Client: How does a binder grip a surface where exposed aromatic and aliphatic side chains lie among charged ones? That is the problem at this site on a toxin from Bacteroidota. The target, possibly one domain of the protein, is: MPKYDFLISIKAKEDLQRIWEYTFENWSENQADDYYLSIVNKIEQICDHPFSGIDCDFIRAGYRKAWIKSHVIFYRLASNHTIEIIRILHQKQDVNPDLFL

The starting binder, a nanobody numbered sequentially along its chain, is: QVQLVESGGGLVQPGGSLRLSCVASGFTSSDYSMNWFRQAPGKEREFVAGVDMLINKTYYADSVKGRFTVSRDDAKNTVYLQMNSLKPEDTGVYYCKRERVGRDDNLWGQGTQVTVSS

Modelled complex:
Amino acid sequence: MPKYDFLISIKAKEDLQRIWEYTFENWSENQADDYYLSIVNKIEQICDHPFSGIDCDFIRAGYRKAWIKSHVIFYRLASNHTIEIIRILHQKQDVNPDLFL
Amino acid sequence: QVQLVESGGGLVQPGGSLRLSCVASGFTSSDYSMNWFRQAPGKEREFVAGVDMLINKTYYADSVKGRFTVSRDDAKNTVYLQMNSLKPEDTGVYYCKRERVGRDDNLWGQGTQVTVSS
Repeated sequence: MPKYDFLISIKAKEDLQRIWEYTFENWSENQADDYYLSIVNKIEQICDHPFSGIDCDFIRAGYRKAWIKSHVIFYRLASNHTIEIIRILHQKQDVNPDLFL
Repeated sequence: QVQLVESGGGLVQPGGSLRLSCVASGFTSSDYSMNWFRQAPGKEREFVAGVDMLINKTYYADSVKGRFTVSRDDAKNTVYLQMNSLKPEDTGVYYCKRERVGRDDNLWGQGTQVTVSS
């Protein structure tokens, strides 16, 4: 099965940078790098199995979510065998549709 | 067709400077890590410096910290390696490589020669 590629939104890049910075400030650079790598590894796993995430129709039709450690990756399938990473939010964060605009 | 092309190498005296460029073409996929490696004759390729394009974090081998700087120009799809205070031990062929976690993409440039000698 061909592997999907991914695009990452501007907001999701900001999410990743905040996660790295928070982990660095509270633990260490090595732990921040490891946690970041675990998120990137999960994104690649989603590219292998793009339908593996759970539907998030309450946010928008076509959105899916998948968990990695303490975070949730929100994504959608775009055309041309690509997924779009929309947001990467802490699992305890209150989620509302405005976070996805 | 995906390609990485390095340029900017040359002969320079110790203490001099060079700026290498790595131009990426032929691909529109997601962001990557772009890394510089070097290889001296008879030695294995070694990591020099790089940038994680997703979180814009730069990395440096201990031997080059404070002397080399990685930067990028996304409009030109180019990553730069500014090499200052060059030493004879910096001599080698410099390669750029695109890397992604969990992908076997093995995309290397052709290399550019840097020679530091009096």

Consultant: It has to cover the greasy parts without stranding charges away from water or a partner. All structures and binding changes here come from computer predictions, with nothing measured at the bench. Each step is compared with the template, meaning the best design so far.

Client: Take the binder's CDR1, with asparagine in place of Ser29 and phenylalanine in place of Ser30. Ser29 has no lasting contact, and Ser30 rests against the target's Phe6.

Consultant: Predicted affinity is about the same, so the template stands. Asn29 hydrogen-bonds to the backbone of the target's Phe6 and lies against Leu7, and binder Leu54 reaches target Ile8. Phe30, however, only grazes the target's Lys13, so gains and losses may cancel.

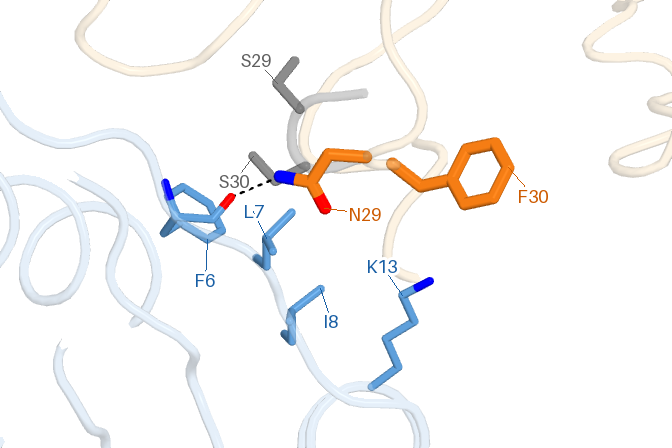
Asn29 and Phe30 near target Phe6, Leu7, Ile8 and Lys13, with the old binder overlaid on the new pose, old side chains gray, new ones orange and target residues blue. Only one of the repeated predictions is pictured each time, with dashes for its possible hydrogen bonds; the text goes by what most predictions agree on, which may be fewer bonds.

Client: What about alanine in place of Ile55 and isoleucine in place of Val101? Ile55, in CDR2, nestles among the target's Leu16, Gln17, Trp20 and Tyr36. Val101, in CDR3, meets its Val40 and Asn41.

Consultant: The pair underperforms badly in silico and is dropped. No reliable binding arrangement emerges. Shrinking Ile55 probably leaves a hydrophobic hollow unfilled, though this step cannot separate the two swaps.

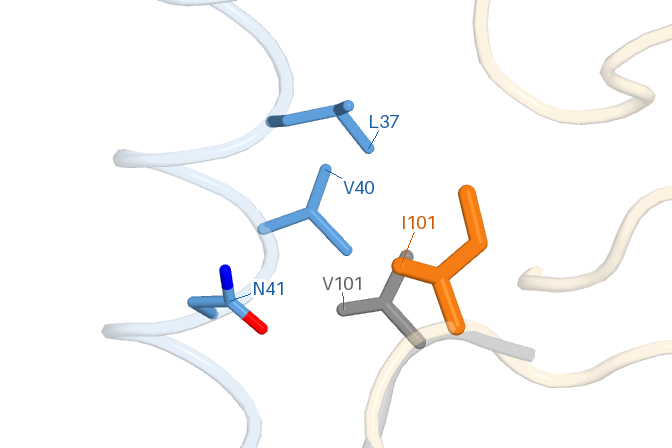
The swap to Ile101, overlaid on the earlier pose near target Leu37, Val40 and Asn41.

Client: Suppose we put tyrosine in place of Asp31 and arginine in place of Lys57. Asp31 has no stable partner. Lys57 lies on the target's Trp20 and forms salt bridges with its Glu29 and Asp33.

Consultant: Predicted affinity rises, and both swaps enter the template. Arg57 keeps the same partners, Tyr31 brushes the target's Phe6, and binder Arg103 loses a salt bridge to target Asp5. Arginine's flat, charged end may suit an aromatic ring flanked by acids, but either swap could be responsible.

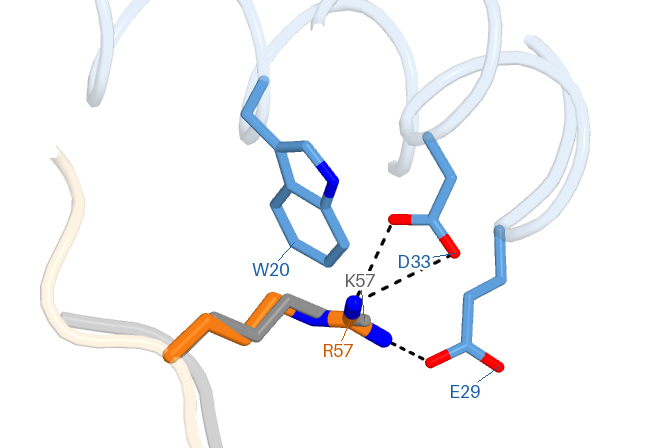
Arginine in place of Lys57, with target Trp20, Glu29 and Asp33.

Client: And tyrosine in place of Ser30, which touches the target's Phe6?

Consultant: It is expected to make little difference and is not kept. Tyr30 also touches Phe6. Binder Leu54 picks up target Ile8, while binder Arg103 stops packing against target Glu44. An aromatic ring here seems to offer little over serine.

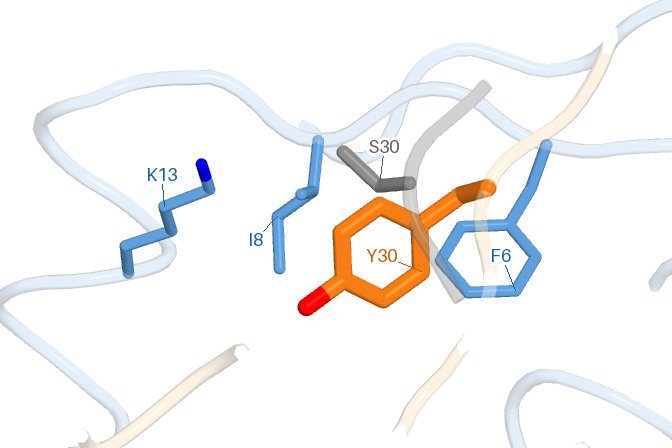
Tyrosine in place of Ser30, with target Phe6, Ile8 and Lys13.

Client: In CDR3, Gly102 only skims the target's Asn41. How does tyrosine in place of Gly102 fare?

Consultant: That is predicted to impair binding, so glycine stays. The variant's placement is too uncertain to read contacts from. The ring may lack room, or the loop may need a backbone shape that glycine adopts more easily.

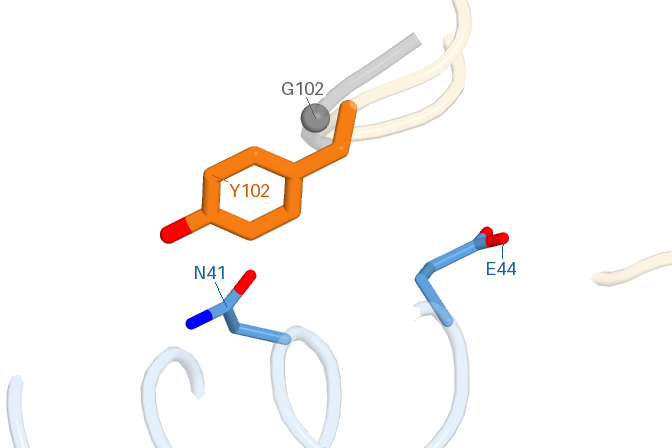
Tyrosine in place of Gly102, with target Asn41 and Glu44.

Client: What does valine in place of Ile55 do, against the target's Leu16, Gln17, Trp20 and Tyr36?

Consultant: Predicted affinity falls, and the template is unchanged. There is no dependable pose to inspect. Valine keeps the branching but has one carbon fewer, so it may not reach far enough into that patch.

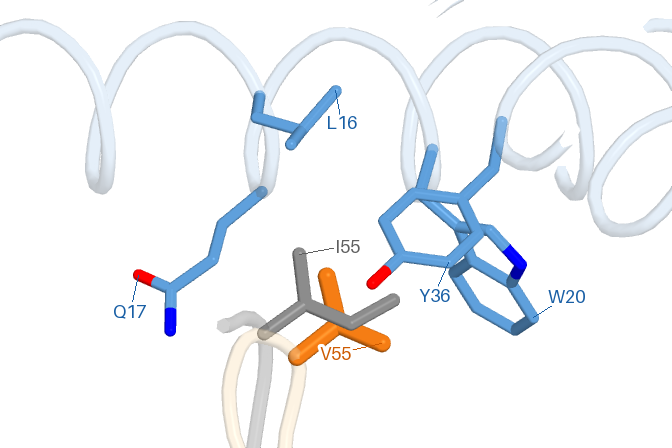
Valine in place of Ile55, with target Leu16, Gln17, Trp20 and Tyr36.

Client: And alanine in place of Ile55 on its own, at that same patch?

Consultant: It is expected to hurt a great deal and is discarded. Again the binder finds no convincing position. This swap alone can account for the earlier pair's result, which leaves the effect of isoleucine at 101 unknown. A larger predicted loss than with valine fits a need to fill the space.

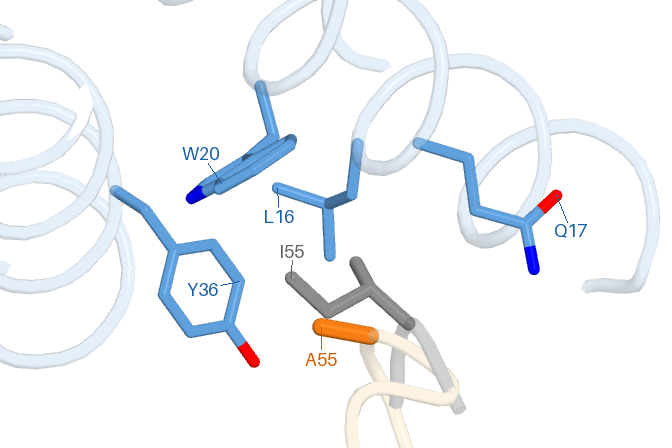
Alanine in place of Ile55, overlaid on the earlier pose near target Leu16, Gln17, Trp20 and Tyr36.

Client: How about phenylalanine in place of Ile55, facing those same target residues?

Consultant: Predicted affinity falls steeply, so isoleucine remains. No trustworthy complex comes out. Hydrophobicity alone appears insufficient, and a broad, rigid ring may not fit where a branched chain does.

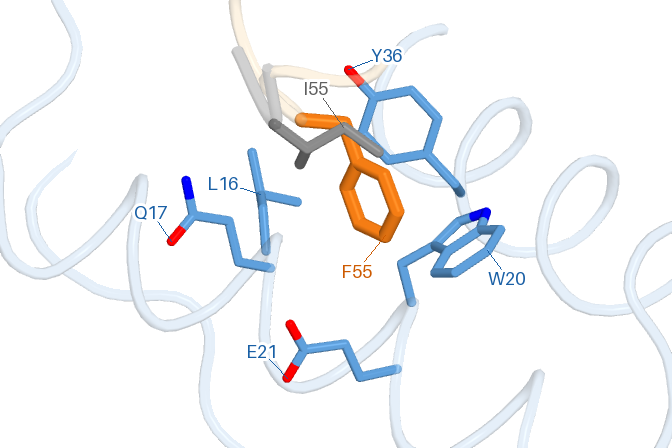
Phenylalanine in place of Ile55, overlaid on the earlier pose near target Leu16, Gln17, Trp20, Glu21 and Tyr36.

Client: Consider phenylalanine in place of Tyr32 with arginine in place of Ile55. Tyr32 makes glancing contact with the target's Val40, and Ile55 still occupies its patch.

Consultant: This variant underperforms by a wide margin in silico and is set aside. Its pose is unresolved. A long, charged side chain in a mostly nonpolar hollow is the likelier cause, but the lost hydroxyl at 32 is not tested separately.

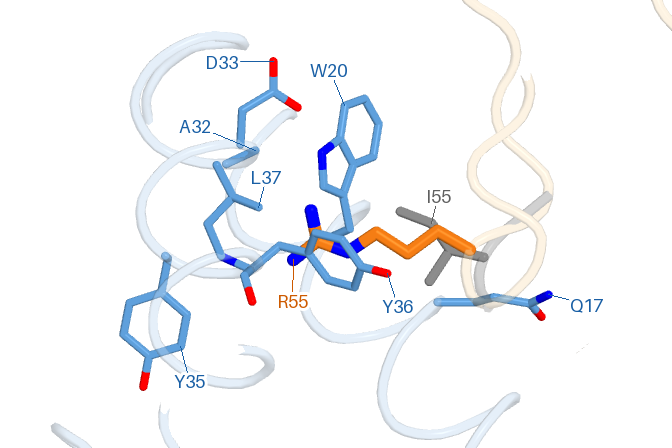
The swap to Arg55, overlaid on the earlier pose near target Gln17, Trp20, Ala32, Asp33, Tyr35, Tyr36 and Leu37.

Client: The binder's Arg100, in CDR3, forms salt bridges with the target's Asp5 and Glu44. What happens with tyrosine in place of Arg100?

Consultant: It is predicted to impair binding severely, and we keep arginine. The binder can no longer be placed with confidence. Tyrosine can donate a hydrogen bond, but it brings no positive charge to balance those acids.

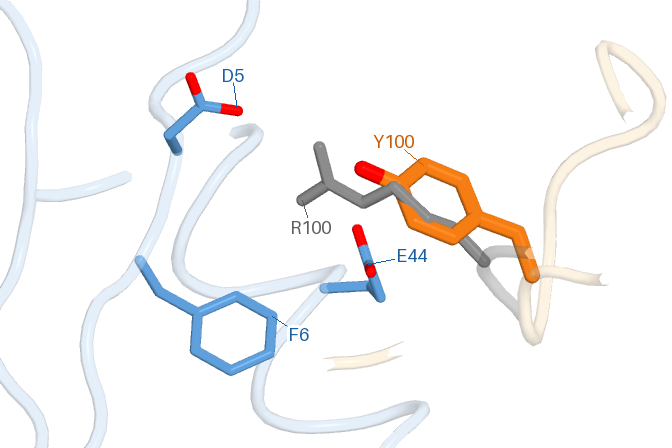
Tyrosine in place of Arg100, with target Asp5, Phe6 and Glu44.

Client: And histidine in place of Arg100, between the same acids?

Consultant: Here too predicted affinity drops sharply, and the swap is left out. No clear pose results. Histidine is shorter and mostly uncharged at neutral pH, so it probably cannot link them.

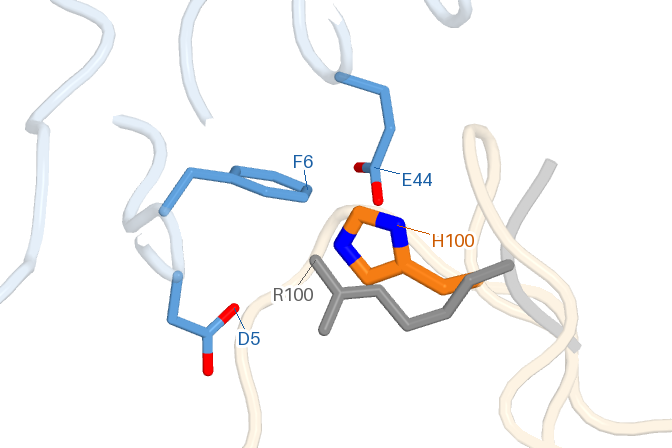
Histidine in place of Arg100, overlaid on the earlier pose near target Asp5, Phe6 and Glu44.

Client: The binder's Met53, in CDR2, has no consistent contact with the target. What about tyrosine in place of Met53?

Consultant: It outperforms the template in silico and is carried forward. Tyr53 has no consistent contact either, so direct interactions do not explain the result. Binder Leu54 now meets target Ile8, and binder Arg100 settles against target Phe6 and Glu44, which suggests an indirect effect on how the loops sit.

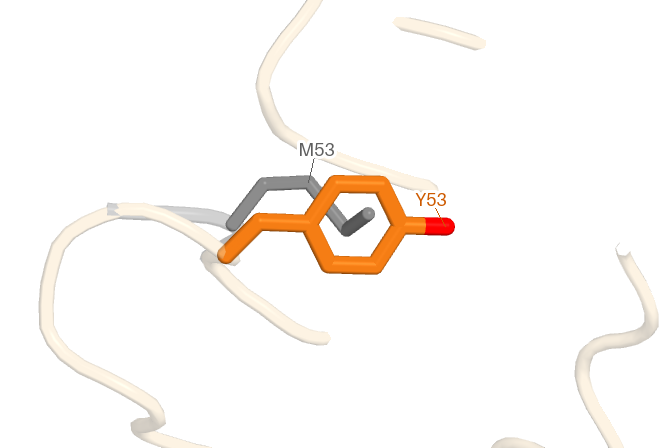
Tyrosine in place of Met53, with no target residue near enough to draw.

Client: Take histidine in place of Ile55 together with threonine in place of Asn56. Ile55 contacts the target's Leu16, Gln17, Trp20 and Tyr36, while Asn56 just brushes Gln17.

Consultant: Together they are expected to hurt considerably, and neither is kept. The prediction offers no firm arrangement. A polar ring plausibly mismatches the patch in both shape and chemistry, although Thr56 may contribute.

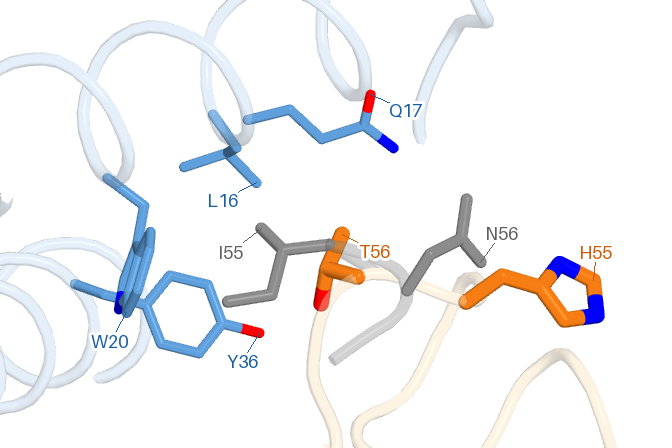
His55 and Thr56, overlaid on the earlier pose near target Leu16, Gln17, Trp20 and Tyr36.

Client: What of lysine in place of Arg100? That arginine now pairs with the target's Asp5 and Glu44 and leans on its Phe6.

Consultant: Predicted affinity falls a long way, so Arg100 stays. Even with the charge preserved, the pose becomes uncertain. Along with tyrosine and histidine, this points to the guanidinium group itself, whose reach and spread of hydrogen-bond donors can serve both acids at once.

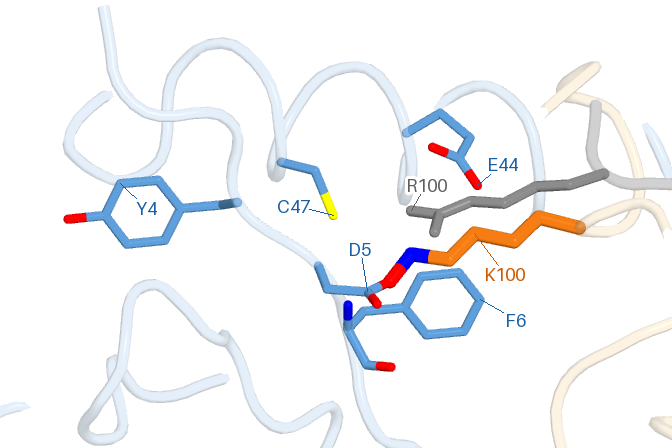
Lysine in place of Arg100, with target Tyr4, Asp5, Phe6, Glu44 and Cys47.

Client: Now threonine in place of Val101 and phenylalanine in place of Arg103. Val101 touches the target's Val40. Arg103 lies along the target's Lys3, hydrogen-bonds to the Tyr4 backbone, and forms salt bridges with Glu44 and Asp48.

Consultant: The combination is predicted to impair binding greatly and is not adopted. The binder shifts, with Thr101 meeting the target's Phe6, Val40 and Glu44 and Phe103 finding no lasting partner. Binder Tyr32 also comes away from Phe6 and Val40. Losing the arginine's polar network is a plausible cause, though the swaps are confounded.

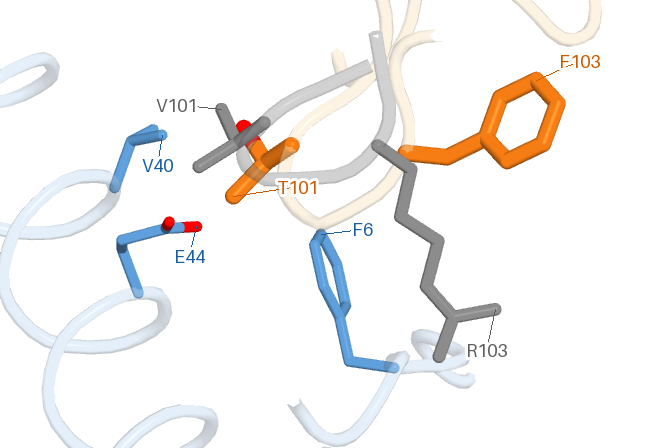
Thr101 and Phe103, with target Phe6, Val40 and Glu44 and the old binder overlaid on the new pose.

Client: And proline in place of Arg103 alone, where the arginine has those same partners?

Consultant: It heavily underperforms in silico, leaving the template as it is. Pro103 merely grazes the target's Lys3. Binder Val101 gains contact with target Phe6 and Glu44 as binder Arg100 loses its packing there. That packing apparently cannot replace the salt bridges and hydrogen bond, and proline may also distort the loop.

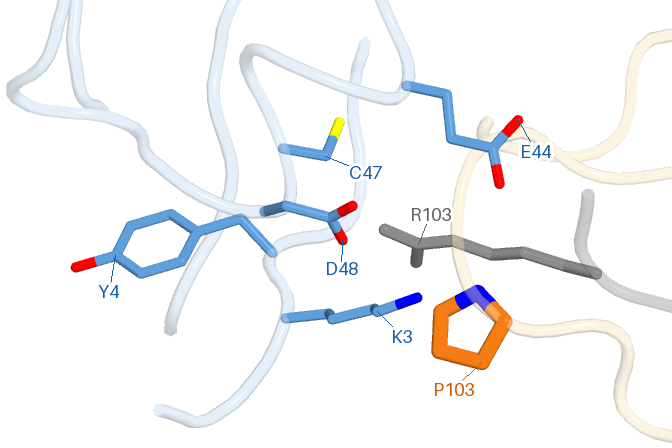
Proline in place of Arg103, with target Lys3, Tyr4, Glu44, Cys47 and Asp48.

Client: What if we put lysine in place of Arg57, which rests on the target's Trp20 and pairs with its Glu29 and Asp33?

Consultant: This reversal is expected to hurt, so arginine is retained. Lysine reaches all the same partners, and the difference may lie in how well guanidinium lies against the ring while engaging the acids. It suggests Arg57 contributed to the earlier predicted gain, without settling Tyr31's part.

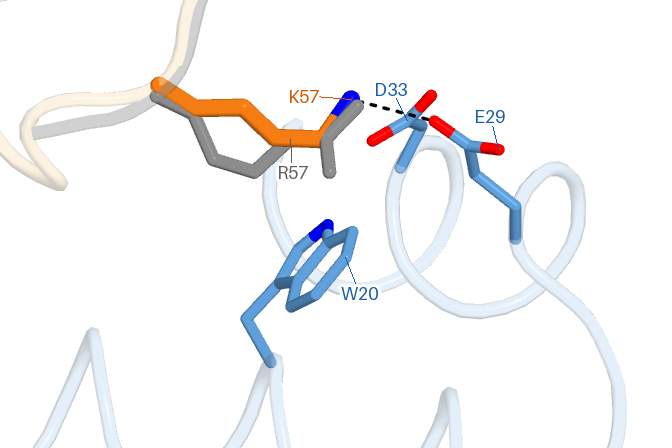
Lysine in place of Arg57, with target Trp20, Glu29 and Asp33.

Client: In CDR2, the binder's Asp52 touches the target's Tyr36 and hydrogen-bonds to it. How does alanine in place of Asp52 do?

Consultant: Predicted affinity rises markedly, and this becomes the template. Ala52 still touches Tyr36, without the hydrogen bond. Binder Tyr31 now packs against target Phe6 and Leu7 and hydrogen-bonds to the Ile8 backbone. Binder Tyr32 leaves target Phe6 and Val40, and Arg100 loses its packing on Glu44. Partly burying a carboxylate may have cost more than its hydrogen bond repaid, and a smaller residue may let CDR1 reseat.

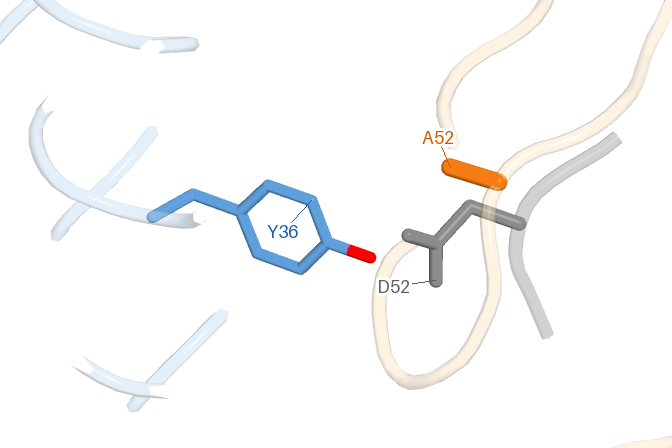
Alanine in place of Asp52, with target Tyr36.

Client: On this template, what about proline in place of Arg103? The arginine pairs with the target's Glu44, bonds to the Tyr4 backbone, and lies against Lys3 despite their like charges.

Consultant: It is again predicted to impair binding severely and is rejected. Pro103 holds no steady contact. The arginine's interactions, or the loop shape it allows, seem to outweigh any repulsion from Lys3.

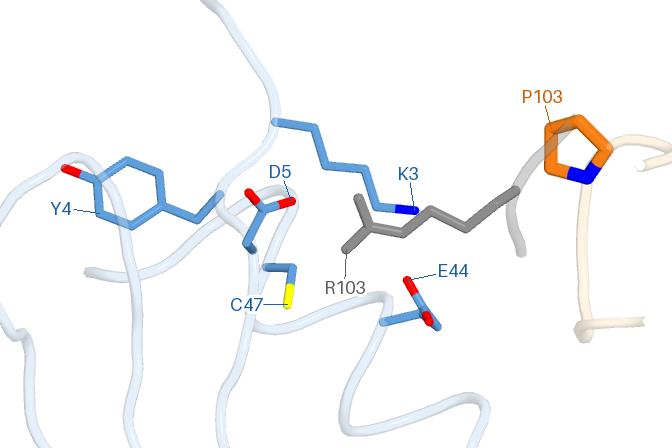
Proline in place of Arg103, with target Lys3, Tyr4, Asp5, Glu44 and Cys47.

Client: Which design comes out best overall?

Consultant: The one carrying Tyr31, Ala52, Tyr53 and Arg57. It far outperforms the start in silico, with a confidently modelled interface in which Tyr53 now touches the target's Val40 and makes a backbone hydrogen bond to Tyr36. Its sequence is: QVQLVESGGGLVQPGGSLRLSCVASGFTSSYYSMNWFRQAPGKEREFVAGVAYLINRTYYADSVKGRFTVSRDDAKNTVYLQMNSLKPEDTGVYYCKRERVGRDDNLWGQGTQVTVSS

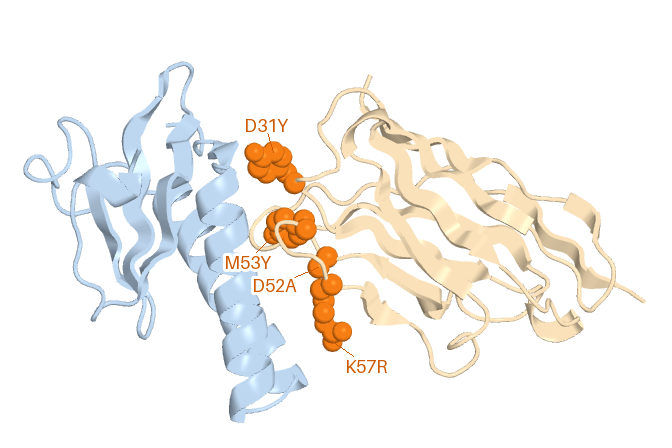
The whole final complex, with the target pale blue, the binder pale orange and the side chains that differ from the start as orange spheres.

Client: So what does this target want from a binder?

Consultant: The predictions favor a closely fitted hydrophobic center with arginines on either side. Binder position 55 calls for isoleucine against the target's Leu16, Gln17, Trp20 and Tyr36. Arginine is preferred at binder 57 for target Trp20, Glu29 and Asp33, at 100 for Asp5 and Glu44, and at 103 for Glu44 and the Tyr4 backbone.

They also favor small, uncharged alanine at binder 52, tyrosine at 53 and glycine at 102. Binder Tyr31 and Leu54 cover the target strand around Phe6 and Ile8, and Val101 covers Val40, though none of these is tested alone. Aromatic rings at binder 30 bring no evident gain.

The things to avoid, on these predictions, are smaller, aromatic or charged residues at 55, aspartate at 52, a bulky ring at 102, proline at 103, and treating lysine as equivalent to arginine at 57 or 100.